The site on this DUF3499 family protein from Actinomycetota posed a mixed chemical problem. Aliphatic and aromatic side chains lay among arginines, histidines and exposed loop backbone, so a binder had to cover greasy surface without burying polar groups unpaired. The binder was a 122-residue nanobody. Every structure and outcome here was computed, not measured.

Target sequence: MAPNCYRCGKTASAWMAIDYQNRRVWLWDINITAPHEVLSALCRHHADHLAPPIKWTLFDRRNVTEMFQSDKESGAA

Starting nanobody: QVQLQESGGGLVQPGGSLRLSCSASGSNVSILELGWYRQALGKQRELVANIASNGRTNYIDSVKGRFTISRDNAKNMVYLQMNSLKPEDTAVYFCNALAIDLDGDSRVEEYWGQGTQVTVSS

Numbering is sequential along each chain and follows no antibody scheme. At the start, binder residues from all three CDRs and the framework surrounded target Y20, while CDR3 paired its backbone with target A51 and reached target R7, R23 and W56.

## Mutant 1: L98->A

Binder L98, in CDR3, rested against target I18, Y20 and W56. Cut back to alanine, it gave a mutant that ranked lower than the starting design. No reliable pose emerged, but losing three carbons probably left a gap among those hydrophobic side chains. Leucine stayed.

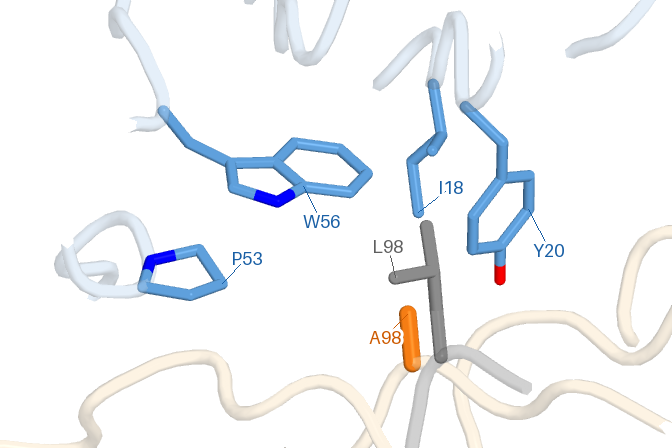
L98->A beside target I18, Y20, P53 and W56, with the old side chain gray, the new one orange and target residues blue. Only one of the repeated predictions is pictured each time, with dashes for its possible hydrogen bonds; the text follows the consensus of the predictions, so the two can differ.

## Mutant 2: R56->I

Isoleucine replaced CDR2 residue R56, which lay against target E37 and V38. The ranking was essentially unchanged. Isoleucine touched the same two residues, suggesting that the positive charge added little despite the nearby glutamate. The mutation was not kept.

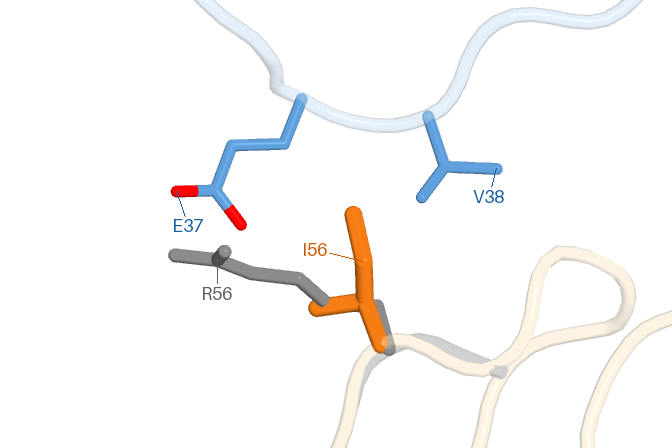
R56->I with target E37 and V38, the old binder overlaid on the new pose.

## Mutant 3: V108->I

In CDR3, V108 touched target P53 and shared a backbone hydrogen bond with target A51. With isoleucine there, the mutant ranked higher and became the best design so far. It kept both interactions and also reached target V25 and L50, although binder R56 lost contact with target E37. The extra carbon probably fitted this hydrophobic patch without disturbing the backbone pairing.

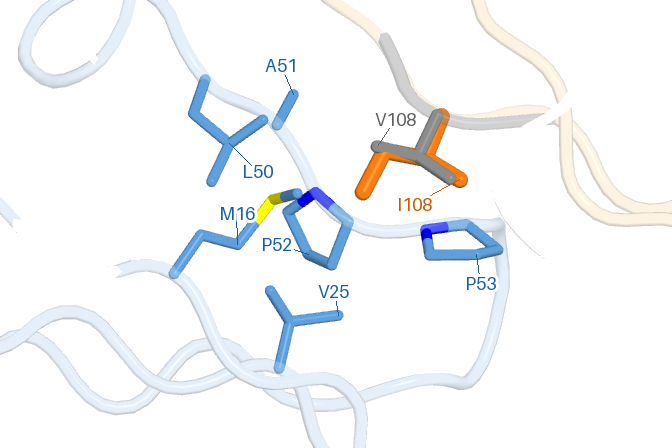
V108->I among target V25, L50, A51 and P53.

## Mutant 4: N50->K and L102->D

Two charges were introduced: lysine for N50 in CDR2, which contacted target Y20, and aspartate for L102 in CDR3, which grazed target R7. The pair ranked far lower than the best design so far and was dropped. The complex could not be modelled with confidence. Burying a long, charged lysine beside the target tyrosine may have been costly, but neither mutation was tested alone.

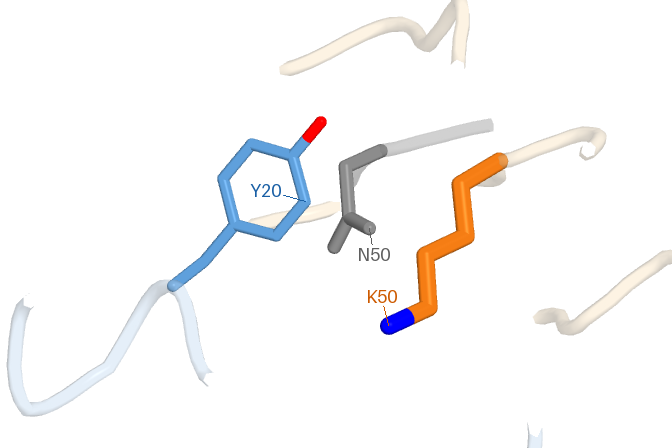
N50->K next to target Y20.

## Mutant 5: D105->Y and S106->L

Within CDR3, D105 had no stable target contact, whereas S106 hydrogen-bonded to target R7, touched target H49 and paired with the backbone of target A51. Changing them to tyrosine and leucine sent the design far lower in rank, and neither was kept. There was no dependable pose to inspect. Two bulkier neighbours might have reshaped the loop, or the aspartate might have supported its turn.

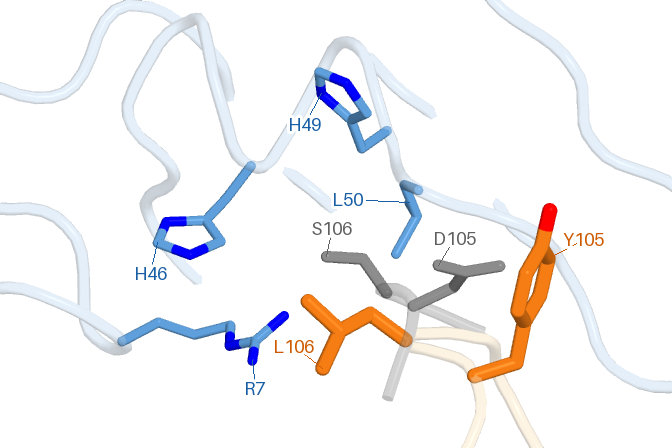
D105->Y and S106->L overlaid on the earlier pose, with target R7, H46, H49 and L50.

## Mutant 6: L32->I and I108->M

L32 in CDR1, against target Y6 and M16, became isoleucine, and I108 in CDR3, against target V25, L50 and P53, became methionine. This mutant ranked lower and was set aside. Methionine kept those contacts and added packing against target A51 and P52, but binder I32 only brushed its neighbours, and binder L98 lost target Y20. Looser packing away from the methionine may have been responsible, though the two mutations could not be separated.

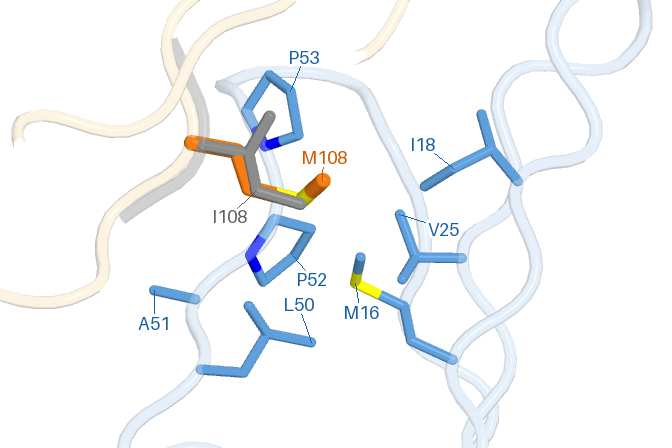
I108->M among target V25, L50, A51, P52 and P53.

## Mutant 7: N96->F

N96, at the base of CDR3, formed a hydrogen bond with target Y20. Phenylalanine in its place ranked lower, so asparagine stayed. The new ring lay against the target tyrosine, which gained a hydrogen bond to binder E33 but lost contact with binder Y37. A small polar partner seemed to suit this crowded spot better than a ring.

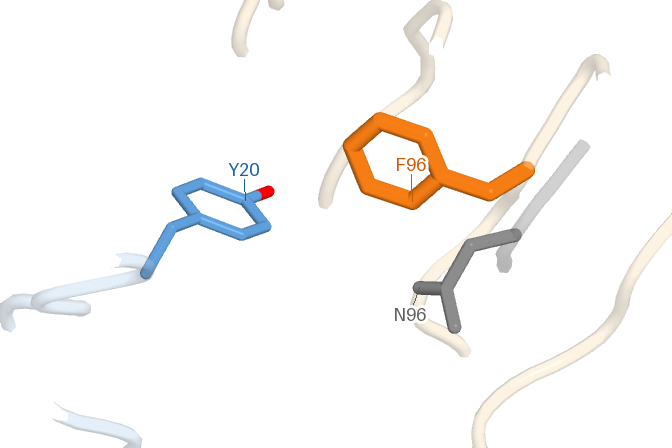
N96->F beside target Y20.

## Mutant 8: N96->W

The same hydrogen-bonding partner of target Y20 was next changed to tryptophan. It too ranked lower than the best design so far and was discarded. The indole touched target Y20 and binder N50 picked up a hydrogen bond to that tyrosine, but binder Y37 lost it and binder E33 lost target I18. Both aromatics apparently disrupted existing packing while removing the original bond.

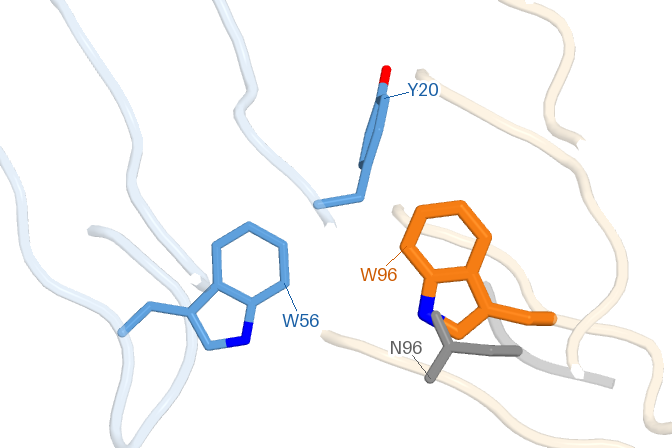
N96->W with target Y20 and W56.

## Mutant 9: I100->W

I100 in CDR3 contacted only target R7. Tryptophan moved the design higher in rank and was carried forward. Its side chain spanned target Y6, R7, M16, L42 and L50, while binder S30 gained a hydrogen bond to target Y6 and binder D101 a backbone hydrogen bond to target R7. The broad ring probably covered hydrophobic surface beyond the reach of isoleucine.

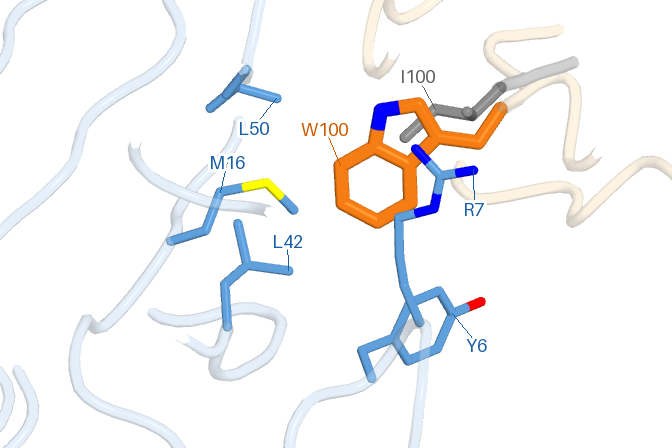
I100->W among target Y6, R7, M16, L42 and L50.

## Mutant 10: A97->K and L102->F

Lysine and phenylalanine replaced two CDR3 residues with only glancing contacts, A97 near target Y20 and L102 near target R7. Together they ranked higher, and both joined the best design so far. Neither new side chain held a steady target contact. Binder S106 gained a hydrogen bond to the backbone of target H46, but other hydrogen bonds were lost, so the contacts did not clearly explain the result or single out either mutation.

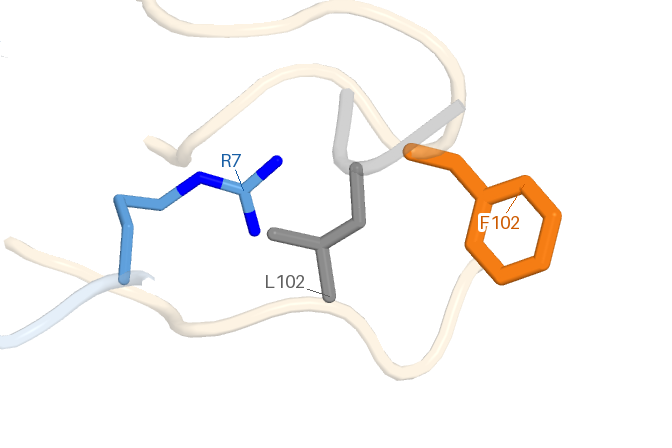
L102->F near target R7.

## Mutant 11: N50->Y and N54->T

In CDR2, N50 sat against target Y20 and N54 against target L39. The mutant with tyrosine and threonine at these positions ranked far lower and was not retained. Binder Y50 still met target Y20, but T54 hardly reached target L39, and binder S106 lost its bond to target H46. Crowding around the target tyrosine was one possible cause and thinner packing on the leucine another.

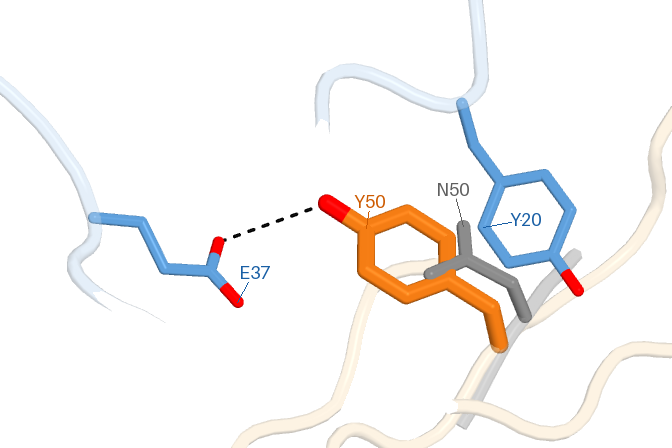
N50->Y with target Y20 and E37.

## Mutant 12: S106->I

By now, S106 in CDR3 touched target H46, H49 and L50 and hydrogen-bonded to the backbone of target H46. Swapping it for isoleucine produced a higher-ranking mutant, the new best design so far. Isoleucine gave up that bond but added target R7 and L42 and preserved the backbone pairing with target A51. CDR2 also gained contacts with target Q21 and L39.

The wider packing probably outweighed the lost bond. The result with leucine in mutant 5 could therefore have reflected either its different branching or the accompanying D105->Y.

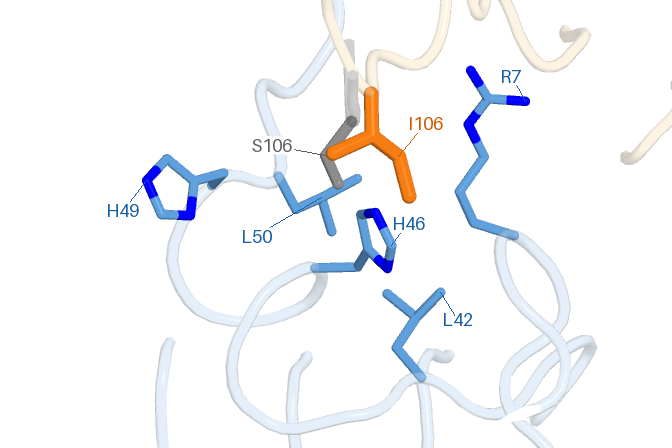
S106->I among target R7, L42, H46, H49 and L50.

## Mutant 13: I108->T

Threonine, smaller and polar, replaced I108 in CDR3, then nestled against target M16, V25, L50 and P53. The mutant ranked about level with the best design so far, which was retained. The pose shifted: threonine lacked that packing, and its backbone bonded to target I54 instead of A51. CDR1 also rearranged around target Y6 and R7, and its new contacts may have offset the losses.

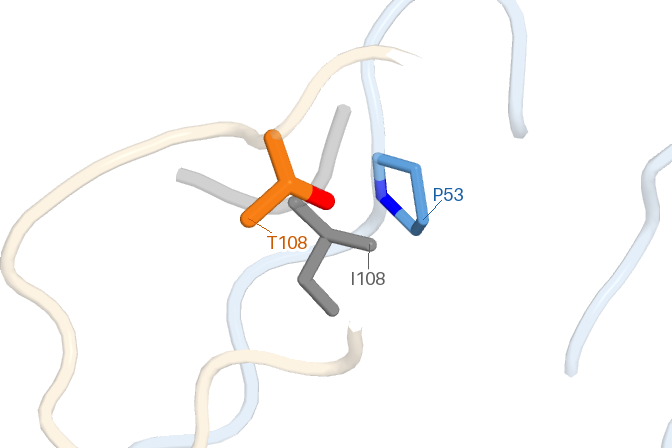
I108->T near target P53, the old binder overlaid on the new pose.

## Mutant 14: E33->V and N50->S

E33 in CDR1, touching target I18, Y20 and L39, became valine, while N50 in CDR2, touching target Y20, became serine. The rank hardly moved, and the pair was not adopted. Each new residue contacted only target Y20, and binder N58 lost its interactions with target Q21. Compact side chains seemed tolerable here, although opposing effects could have cancelled.

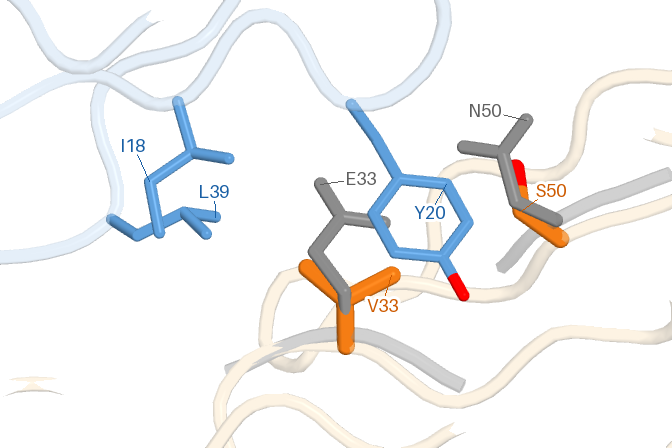
E33->V and N50->S with target I18, Y20 and L39.

## Mutant 15: S30->Y

S30 in CDR1 only skimmed target Y6. A tyrosine there ranked lower, and serine stayed. The ring did settle against target Y6, but the backbone hydrogen bond between that residue and binder V29 disappeared, as did the interactions of binder N58 with target Q21. The added packing probably did not repay those losses.

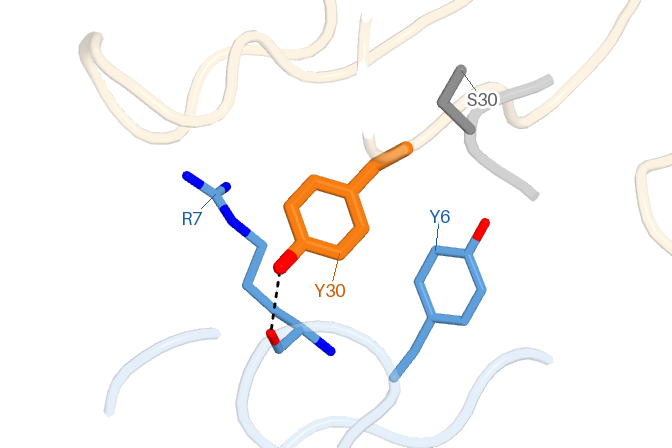
S30->Y beside target Y6 and R7.

## Mutant 16: E110->K

E110 in CDR3 formed a salt bridge with target R23 and a hydrogen bond with target W56. Reversing its charge left the mutant ranked far lower, so glutamate was kept. No trustworthy pose was obtained, but lysine would be expected to repel the arginine and could not accept a hydrogen bond from the indole.

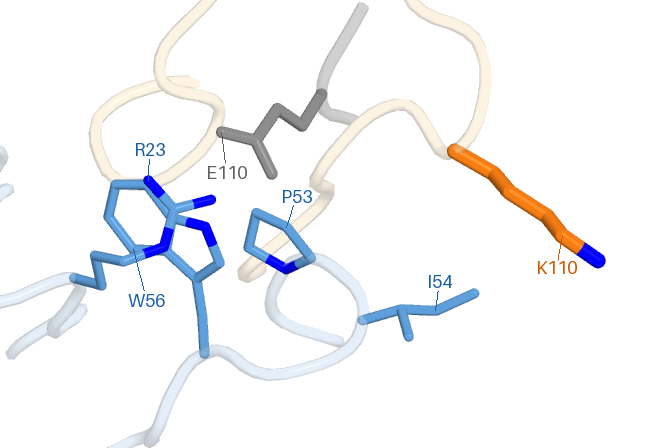
E110->K overlaid on the earlier pose, with target R23, P53, I54 and W56.

## Mutant 17: L98->Y

Tyrosine replaced L98 in CDR3, still seated among target I18, Y20 and W56. This mutant ranked far lower than the best design so far and was dropped. It could not be placed confidently on the target. Given the earlier alanine result, the space probably suited a medium aliphatic side chain and had little room for a rigid ring with a hydroxyl.

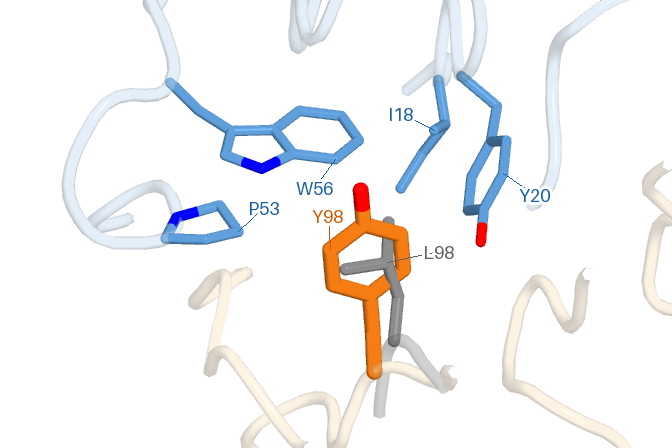
L98->Y overlaid on the earlier pose, with target I18, Y20, P53 and W56.

## The final design and the target's preferences

Mutant 12 was the best overall. It carried A97->K, I100->W, L102->F, S106->I and V108->I, ranked far higher than the start and had a confidently predicted interface.

Final sequence: QVQLQESGGGLVQPGGSLRLSCSASGSNVSILELGWYRQALGKQRELVANIASNGRTNYIDSVKGRFTISRDNAKNMVYLQMNSLKPEDTAVYFCNKLAWDFDGDIRIEEYWGQGTQVTVSS

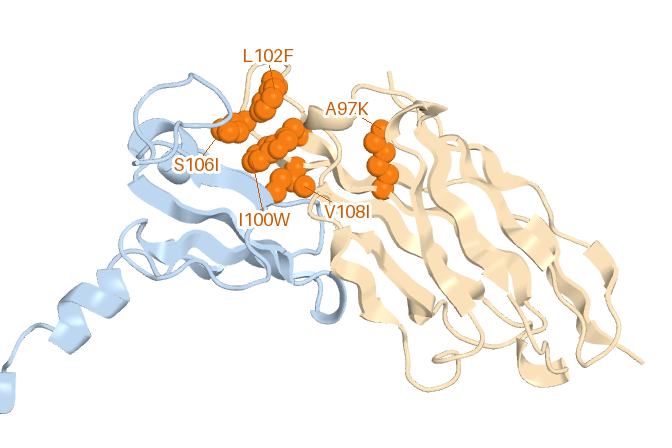
The final complex, with the target pale blue, the binder pale orange and side chains that differ from the start as orange spheres.

The predictions favored a CDR3 that paired its backbone with target A51 and presented well-fitted hydrophobic side chains. On the binder, that meant leucine at 98 against target I18, Y20 and W56, tryptophan at 100 across target Y6, M16, L42 and L50, and isoleucines at 106 and 108 around target L50, although threonine at 108 ranked similarly in a shifted pose. Binder F102 finally lay against target Y6 and R7, but its contribution was never separated from that of K97.

The predictions also favored specific polar partners: binder N96 for target Y20, and binder E110 for target R23 and W56. They disfavored aromatics at binder positions 30 and 96, alanine or tyrosine at 98, and a positive charge at 110. Large residues at binder position 50 were suspect too, though tested only alongside other mutations. Added bulk tended to rank higher where it reached more hydrophobic surface, and lower where it displaced the interactions around the target's tyrosines.